The target was the DUF4259 domain-containing protein from Cellulomonas xiejunii.

Target sequence: MGTWGVRPFANDSADELLDSLREAAPDVRVVALEGLLSSAISEGQDADPSEVIAAGTIVAASLPGSPSGRESGSFVDGWLTAETAVMLSRLAVQAIDTCLPDGGWYWDSWTSESDRVQARESVAALRASLAAG

Starting binder sequence: HKKKEEKKKEKKLEKIIAILNEMLDEMYEAIDKKDFDKALKIYEKFMKMYKKATEKFKGAKKLKRVGIFDDAIGKILQRKMKEAKNN

Folding the sequences together gives this model.
Amino acid sequence: MGTWGVRPFANDSADELLDSLREAAPDVRVVALEGLLSSAISEGQDADPSEVIAAGTIVAASLPGSPSGRESGSFVDGWLTAETAVMLSRLAVQAIDTCLPDGGWYWDSWTSESDRVQARESVAALRASLAAG
Amino acid sequence: HKKKEEKKKEKKLEKIIAILNEMLDEMYEAIDKKDFDKALKIYEKFMKMYKKATEKFKGAKKLKRVGIFDDAIGKILQRKMKEAKNN
Repeated sequence: MGTWGVRPFANDSADELLDSLREAAPDVRVVALEGLLSSAISEGQDADPSEVIAAGTIVAASLPGSPSGRESGSFVDGWLTAETAVMLSRLAVQAIDTCLPDGGWYWDSWTSESDRVQARESVAALRASLAAG
Repeated sequence: HKKKEEKKKEKKLEKIIAILNEMLDEMYEAIDKKDFDKALKIYEKFMKMYKKATEKFKGAKKLKRVGIFDDAIGKILQRKMKEAKNN
């Protein structure tokens, strides 16, 4: 998935979140995503990074004109209105900044410098997509 | 032997997750039909089972995920009950 954006962190947790949201009613999706991101902000660096990145990726893919959304057309097609995705994108940026700050434990936890650089680039690209919305 | 025990524990957790998710679906259906008494009864049963599950399977990410959807549906229930009262 060369253009999905956060492939270094793709895992069972992200797939399970996607599956759960796919099966949920549209109003439940919105409130669940909002709740997940708000909870992460409250937890800060104690939050699960994979959950924050997964939720942010779903929001970013739902933004109008997003390259991720176009490539994943059927993936998140019709999940969120454009207005809801913009509102959630601002919350997602806050969650990334709060939970994955520069100099925080998450970046120090990588044992491979190459993997750490790739992960940082992927999260930075995600944040940029969310901030542009 | 340890592997077999872990596999049994994982299967048990998956069954509990399935039951909890079914309760959430039934709860949402009740909310959609404006049967709020039924929704509240399902919520009470859900919370009893959920609390026991979180004690038994401490730190299970799948249970944390169920809790997020439970909180979402609970908020929707409160909003819908308010709307019905004002109409």

Every structure and binding outcome below came out of a structure prediction model; none was measured at the bench.

## Trial 1: E5K, N21K, R65I

The baseline was the starting design. E5 and N21, both on the binder's first helix, had no steady contact with the target. R65, on the third helix, was busy: it hydrogen-bonded to target S13 (side chain and backbone), packed against E16 and L17, and formed a salt bridge with E51.

Should these three edits be adopted, the model expected the target to be held far more tightly than by the baseline. They were carried forward together.

K21 now formed salt bridges with target E16 and E23, while K5 still touched nothing. I65 gave up the polar bonds of R65 but packed on E16, L17 and E51. Binder K64 switched its salt bridge from E43 to E51, and F69 added L17 to its packing. A likely contributor was the new positive charge of K21 facing two acidic residues, though the trial did not separate the three edits.

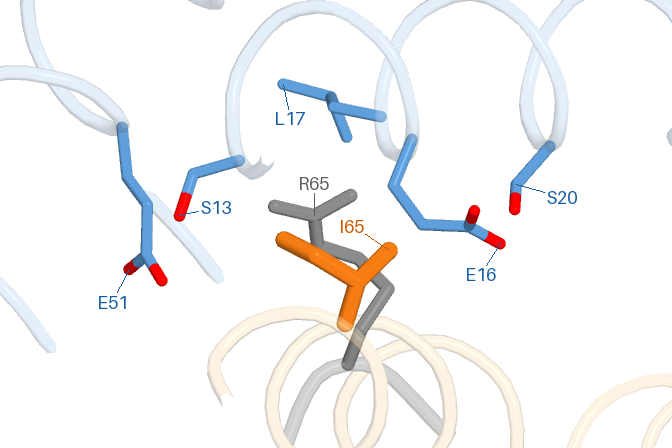
Close-up of R65I, with the old side chain in gray, the new one in orange and target residues S13, E16, L17, S20 and E51 in blue. In every panel, a dashed line is a polar contact in that particular model; the text counts only contacts that most of the models share.

## Trial 2: D25K, M27E

Both positions lay on the binder's first helix, and neither D25 nor M27 had a steady contact with the target.

What the pair produced, where the target was concerned, was tighter predicted binding than the baseline's. Both edits were carried forward.

K25 and E27 still touched nothing. The recorded gains were elsewhere: binder K62 packed on target D12, and I65 reached S13. The contacts do not explain how two residues away from the interface brought this about. D25K did remove a negative charge from a binder facing many acidic residues, which may have helped.

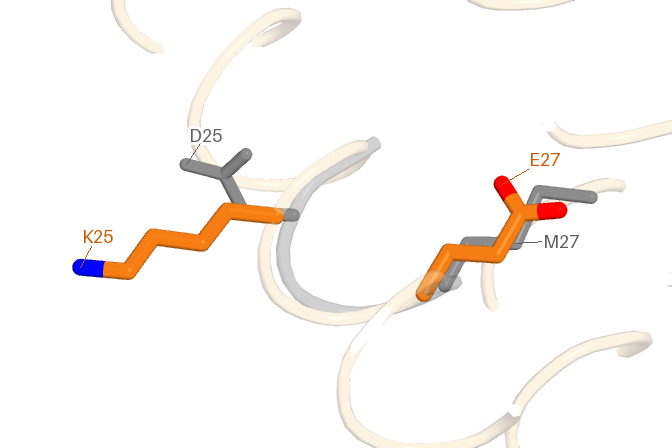
Close-up of D25K and M27E, with no target residue close enough to be drawn.

## Trial 3: K64R, F69H

Both residues sat on the third helix. K64 packed on target E51 and formed a salt bridge with it. F69 was buried among L17, S20, L21, V28 and A32.

With K64R and F69H, this binder was predicted to grip the target far worse than the baseline did. Neither edit was kept.

R64 held on to its contacts with E51. H69 lost all of the phenylalanine's packing and was left with one hydrogen bond to S20. Binder K62 also lost D12, and I65 lost S13. Histidine is smaller and more polar than phenylalanine, so it probably suited this largely greasy pocket poorly, although the two edits were tested only as a pair.

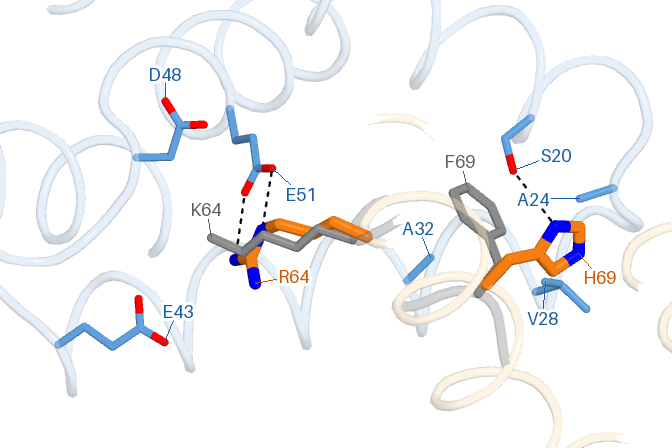
Close-up of F69H and K64R, with target residues S20, A24, V28, A32, E43, D48 and E51.

## Trial 4: Y28R, K61Y, I68M

Y28, on the first helix, packed on target A25, D27 and V28 and hydrogen-bonded to D27. On the third helix, K61 packed on S13 and formed a salt bridge with D48, and I68 packed on A32 and L36.

Grafting these edits onto the baseline was predicted to loosen its grip on the target severely. The baseline stayed as it was.

The model could not settle on a dependable placement for this variant, so no new contacts could be read. One plausible cost was at K61Y, where an uncharged tyrosine could not replace the salt bridge with D48. The shares of the other two edits remained unknown.

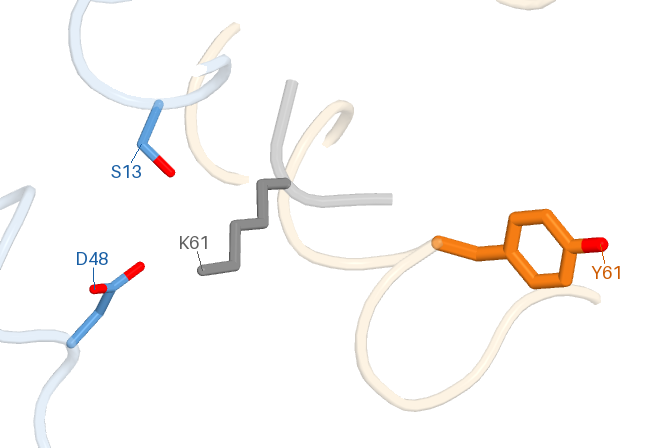
Close-up of K61Y, laid onto the earlier design's pose, with target residues S13 and D48.

## Trial 5: Y28H, A72Q, I76F

Y28 had the contacts described in trial 4. On the third helix, A72 packed on target V31 and A32, and I76 packed on D27, V28 and V31.

A change was made to the binder: Y28H, A72Q and I76F together. The predicted outcome for binding was a steep decline from the baseline, and none of the three was kept.

Again the modelled complex was too uncertain for contacts to be assigned. A72Q put a longer, polar side chain where a small alanine had met V31 and A32, which may have crowded the helices. The trial could not say how much of the loss belonged to each edit.

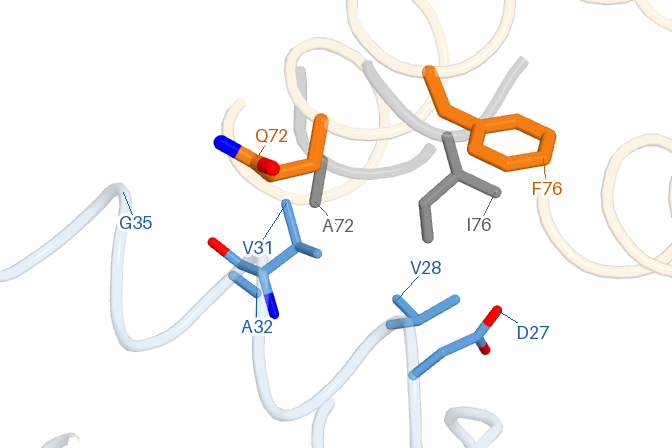
Close-up of A72Q and I76F, laid onto the earlier design's pose, with target residues D27, V28, V31, A32 and G35.

## Trial 6: M23L, I65R, R79E

M23, on the first helix, made no steady contact. I65 packed on target S13, E16, L17 and E51. R79, near the end of the third helix, only brushed V31.

Flagging M23L, I65R and R79E: probably far looser than the baseline, by the model's estimate. All three were dropped.

R65 regained hydrogen bonds to S13 and its backbone, and formed salt bridges with E16 and E51. In exchange, binder K21 lost its salt bridge with E16, and K62 lost its packing on D12 and E16. Bringing back a positive charge at 65 may have set it competing with neighboring lysines for the same acidic residues. L23 and E79 made no steady contacts.

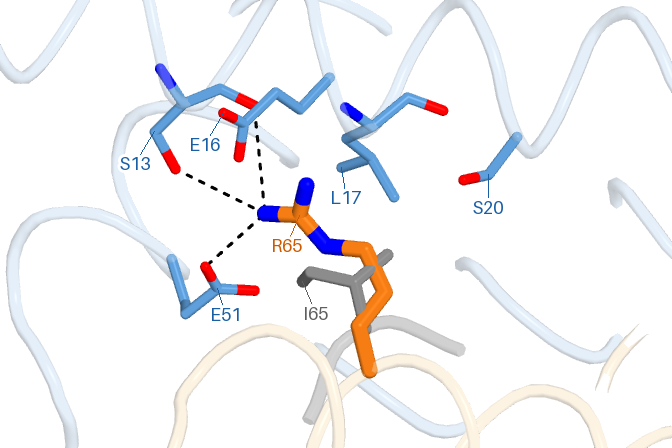
Close-up of I65R, with target residues S13, E16, L17, S20 and E51.

## Trial 7: K61F, F69Y, I76L

All three sat on the third helix. K61 packed on target S13 and bridged to D48; F69 filled the pocket of L17, S20, L21, V28 and A32; I76 packed on D27, V28 and V31.

Should these edits be adopted, the target was expected to be held far more weakly than by the baseline. They were not adopted.

No trustworthy arrangement of the complex emerged, so the new contacts were unknown. K61F removed the charge that had paired with D48, and F69Y added a polar hydroxyl to a side chain surrounded mostly by greasy residues. Either could have hurt, and the trial did not tell them apart.

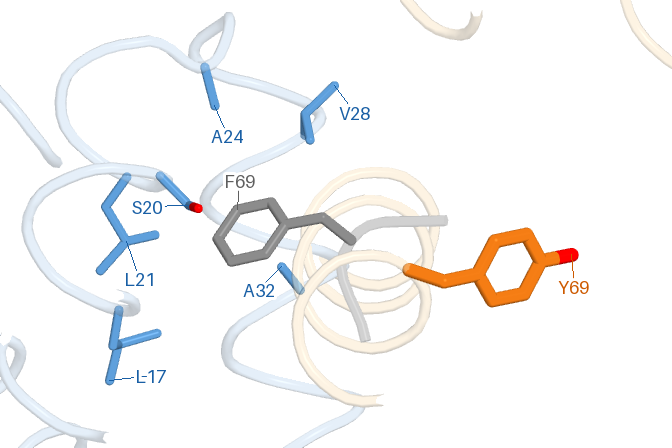
Close-up of F69Y, laid onto the earlier design's pose, with target residues L17, S20, L21, A24, V28 and A32.

## Trial 8: F46Y, K52A, G74A

F46 and K52 belonged to the second helix and G74 to the third. None had a steady contact with the target.

What the three edits produced, where the target was concerned, was predicted binding about equal to the baseline's. The baseline was left unchanged.

Y46, A52 and A74 likewise touched nothing. With no contact lost or gained, a flat result was unsurprising.

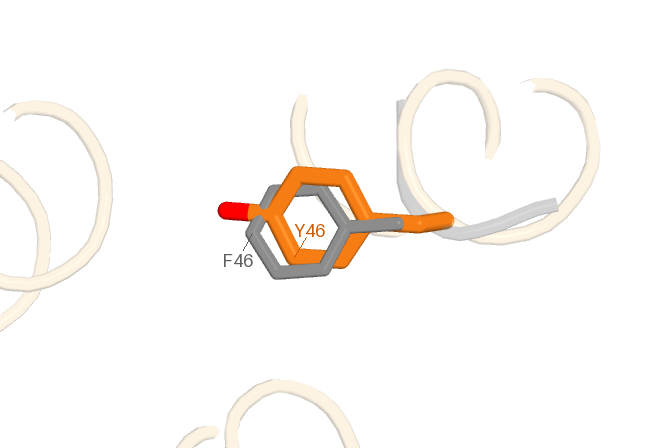
Close-up of F46Y, with no target residue close enough to be drawn.

## Trial 9: I65L, A72R, I73F

On the third helix, I65 packed on target S13, E16, L17 and E51, A72 on V31 and A32, and I73 on V28.

With these three edits, this binder was predicted to grip the target far worse than the baseline. None was carried forward.

The model gave no reliable position for the new side chains. A72R replaced a very small residue with a long, charged one beside V31 and A32, a likely source of trouble, though I65L and I73F could have contributed.

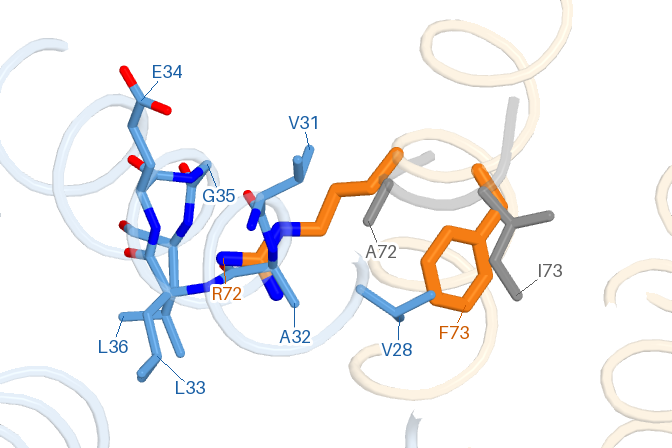
Close-up of A72R and I73F, laid onto the earlier design's pose, with target residues V28, V31, A32, L33, E34, G35 and L36.

## Trial 10: I65V, K75R, I76G

I65 and I76 had the packing described above, and K75, also on the third helix, packed on target V31.

Grafting these edits onto the baseline was predicted to loosen its grip on the target badly. The baseline stood.

The modelled complex was again too unsure to read. I76G removed an entire side chain that had packed on D27, V28 and V31, so lost greasy contact was a reasonable suspect. I65V and K75R were not tested apart from it.

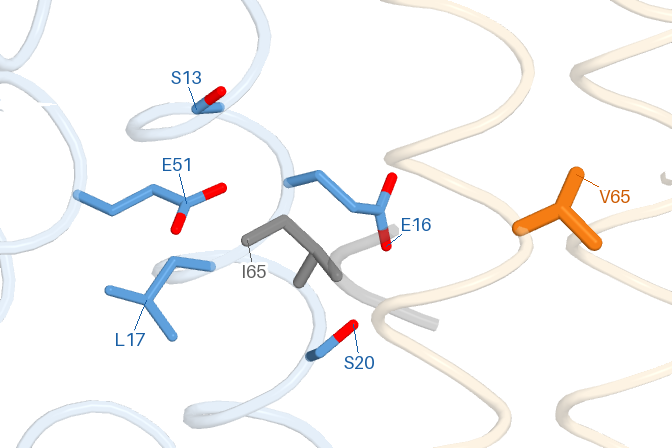
Close-up of I65V, laid onto the earlier design's pose, with target residues S13, E16, L17, S20 and E51.

## Trial 11: E10R, F46Y, K64R

E10, on the first helix, and F46, on the second, had no steady contact. K64 packed on target E51 and formed a salt bridge with it.

A change was made to the binder: E10R, F46Y and K64R. The predicted outcome for binding was an improvement on the baseline, and all three edits were carried forward.

R10 formed a salt bridge with target D12. R64 kept E51 and added a salt bridge with E43. Binder V66 now packed on E16, while Y46 still touched nothing. The added charge pairing at 10 and 64 probably helped, but the trial did not divide the credit.

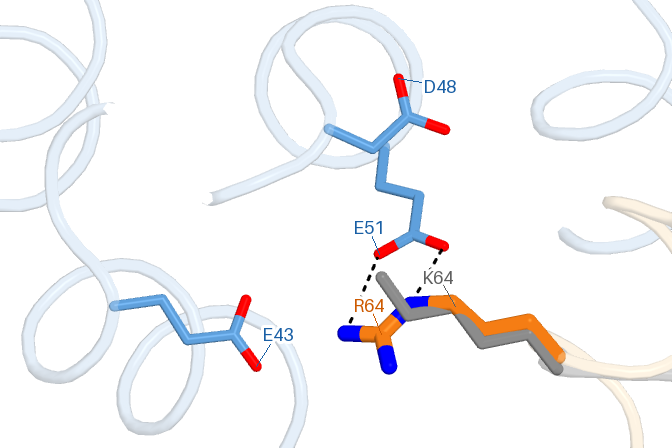
Close-up of K64R, with target residues E43, D48 and E51.

## Trial 12: R64Y, F69G

R64 held target E43 and E51 through salt bridges and packed on E51. F69 still filled its pocket of L17, S20, L21, V28 and A32.

Flagging R64Y and F69G: probably far looser than the baseline, according to the prediction. Both were dropped.

No dependable pose came back. Tyrosine could not supply the positive charge of R64, and glycine had no side chain to fill the space of F69. Both losses pointed the same way, so their shares could not be separated.

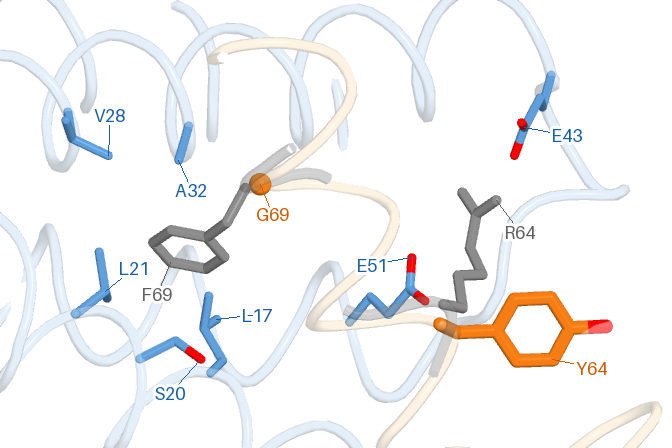
Close-up of F69G and R64Y, laid onto the earlier design's pose, with target residues L17, S20, L21, V28, A32, E43 and E51.

## Trial 13: K21A, I65R

K21 packed on target E16 and formed salt bridges with E16 and E23. I65 packed on S13, E16, L17 and E51.

Should this pair be adopted, the target was expected to be held far more weakly than by the baseline. The pair was rejected.

A21 touched nothing. R65 made hydrogen bonds to S13 and its backbone, plus salt bridges with E16 and E51. Binder K62 gained a salt bridge with E16 but lost its packing there and on D12, and R10 lost its salt bridge with D12. The new polar bonds apparently did not make up for what was lost.

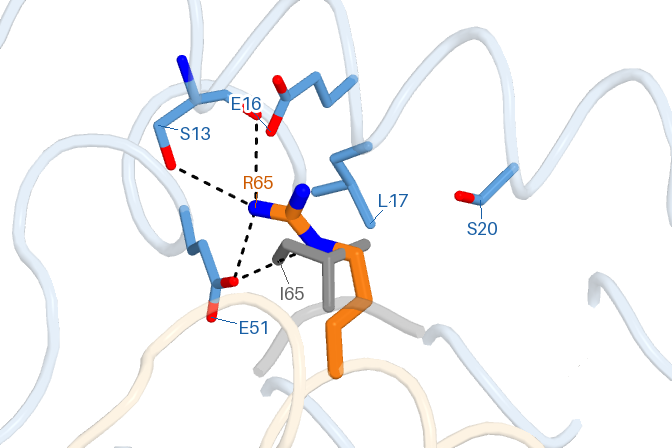
Close-up of I65R, with target residues S13, E16, L17, S20 and E51.

## Trial 14: V66S, F69Y, K75T

These third-helix residues each packed on the target: V66 on E16, F69 on L17, S20, L21, V28 and A32, and K75 on V31.

What the three edits produced, where the target was concerned, was far weaker predicted binding than the baseline's. None was kept.

The model did not place the complex with any certainty. All three edits altered side chains that had been packing, and F69Y again brought a polar group into a mostly greasy pocket, a possible but unisolated cause.

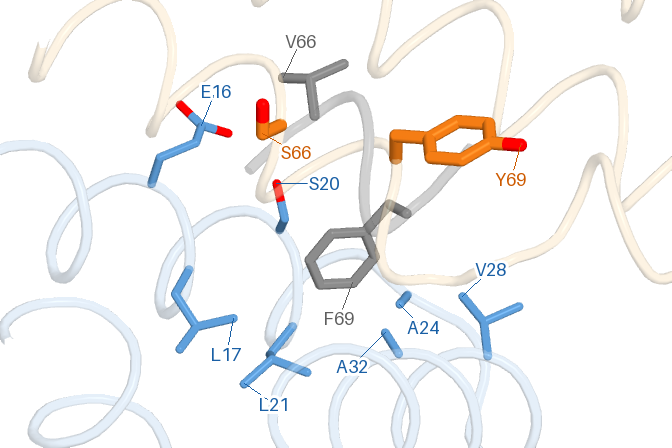
Close-up of F69Y and V66S, laid onto the earlier design's pose, with target residues E16, L17, S20, L21, A24, V28 and A32.

## Trial 15: K62R, R64K, I65R

K62 packed on target D12 and E16, R64 paired with E43 and E51, and I65 packed on S13, E16, L17 and E51.

With these edits, this binder was predicted to grip the target far worse than the baseline. All three were set aside.

R62 gained a salt bridge with E16 but lost D12. K64 kept only its salt bridge with E43. R65 recovered its bonds to S13, E16 and E51, while K21 lost both of its salt bridges and V66 its packing on E16. Crowding several positive side chains around the same acidic residues may have displaced K21.

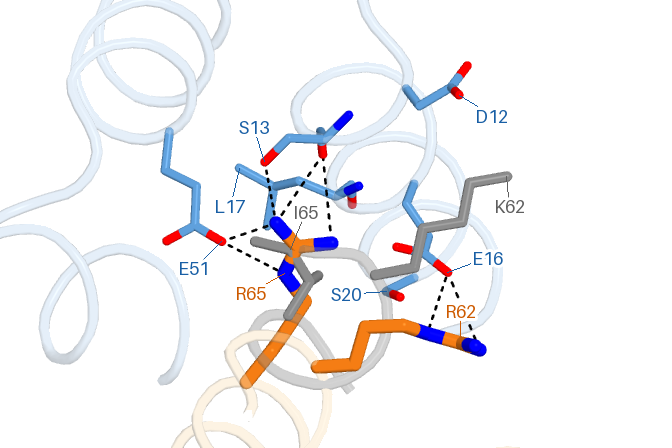
Close-up of I65R and K62R, with target residues D12, S13, E16, L17, S20 and E51.

## Trial 16: M47L, I68V

M47, on the second helix, had no steady contact. I68, on the third, packed on target A32 and L36.

Grafting this pair onto the baseline was predicted to leave its grip on the target essentially unchanged. The baseline was kept.

L47 touched nothing, and V68 packed on the same A32 and L36. Valine is slightly smaller than isoleucine but just as greasy, which fits the level result.

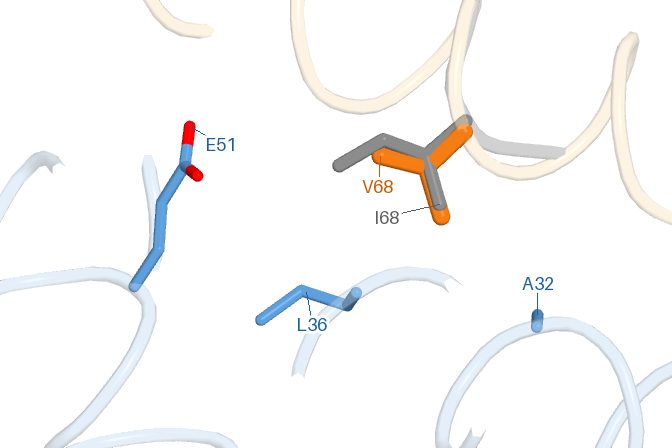
Close-up of I68V, with target residues A32, L36 and E51.

## Final design

The baseline set in trial 11 remained the overall best, and was predicted to bind far better than the starting design. It carried E5K, E10R, N21K, D25K, M27E, F46Y, K64R and R65I.

Final binder sequence: HKKKKEKKKRKKLEKIIAILKEMLKEEYEAIDKKDFDKALKIYEKYMKMYKKATEKFKGAKKLRIVGIFDDAIGKILQRKMKEAKNN

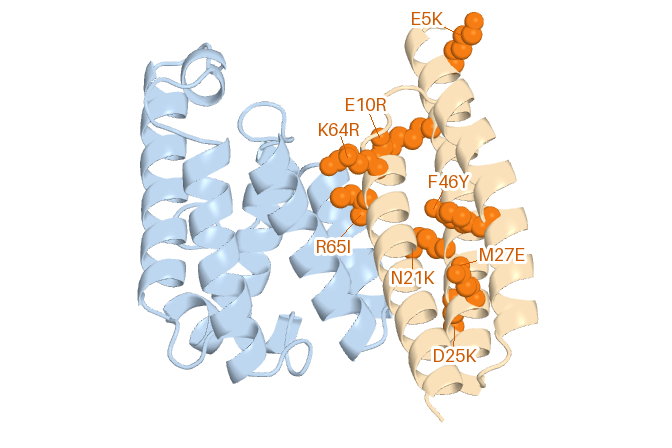
The whole final complex, with the target in pale blue, the binder in pale orange, and the side chains that differ from the start as orange spheres.

## What this target wants from a binder

The predictions favored a greasy strip on the binder's third helix, flanked by positive charge. F69 sat at its center, against target L17, S20, L21, V28 and A32. Histidine, tyrosine and glycine there all came with large predicted losses, always alongside other edits, so keeping phenylalanine was the safer course. I76, I73 and the small A72 continued the strip along V28, V31 and A32; every trial that altered them fared far worse, again in company. Position 68 tolerated valine in place of isoleucine.

Position 65 favored isoleucine. Arginine there made more polar bonds, yet each return to it accompanied a large loss. Leucine and valine also appeared only in failing sets, so their own effects stayed open.

Around the strip, the target's acidic residues favored lysine or arginine: 10 near D12, 21 near E16 and E23, 61 near D48, and 64 near E43 and E51. Y28, touching A25, D27 and V28, was best left alone on this evidence. The things to avoid were polar or missing side chains in the greasy strip, bulk at 72, and loss of positive charge at its edges. A new salt bridge was no guarantee of gain when it disturbed neighbors already in place.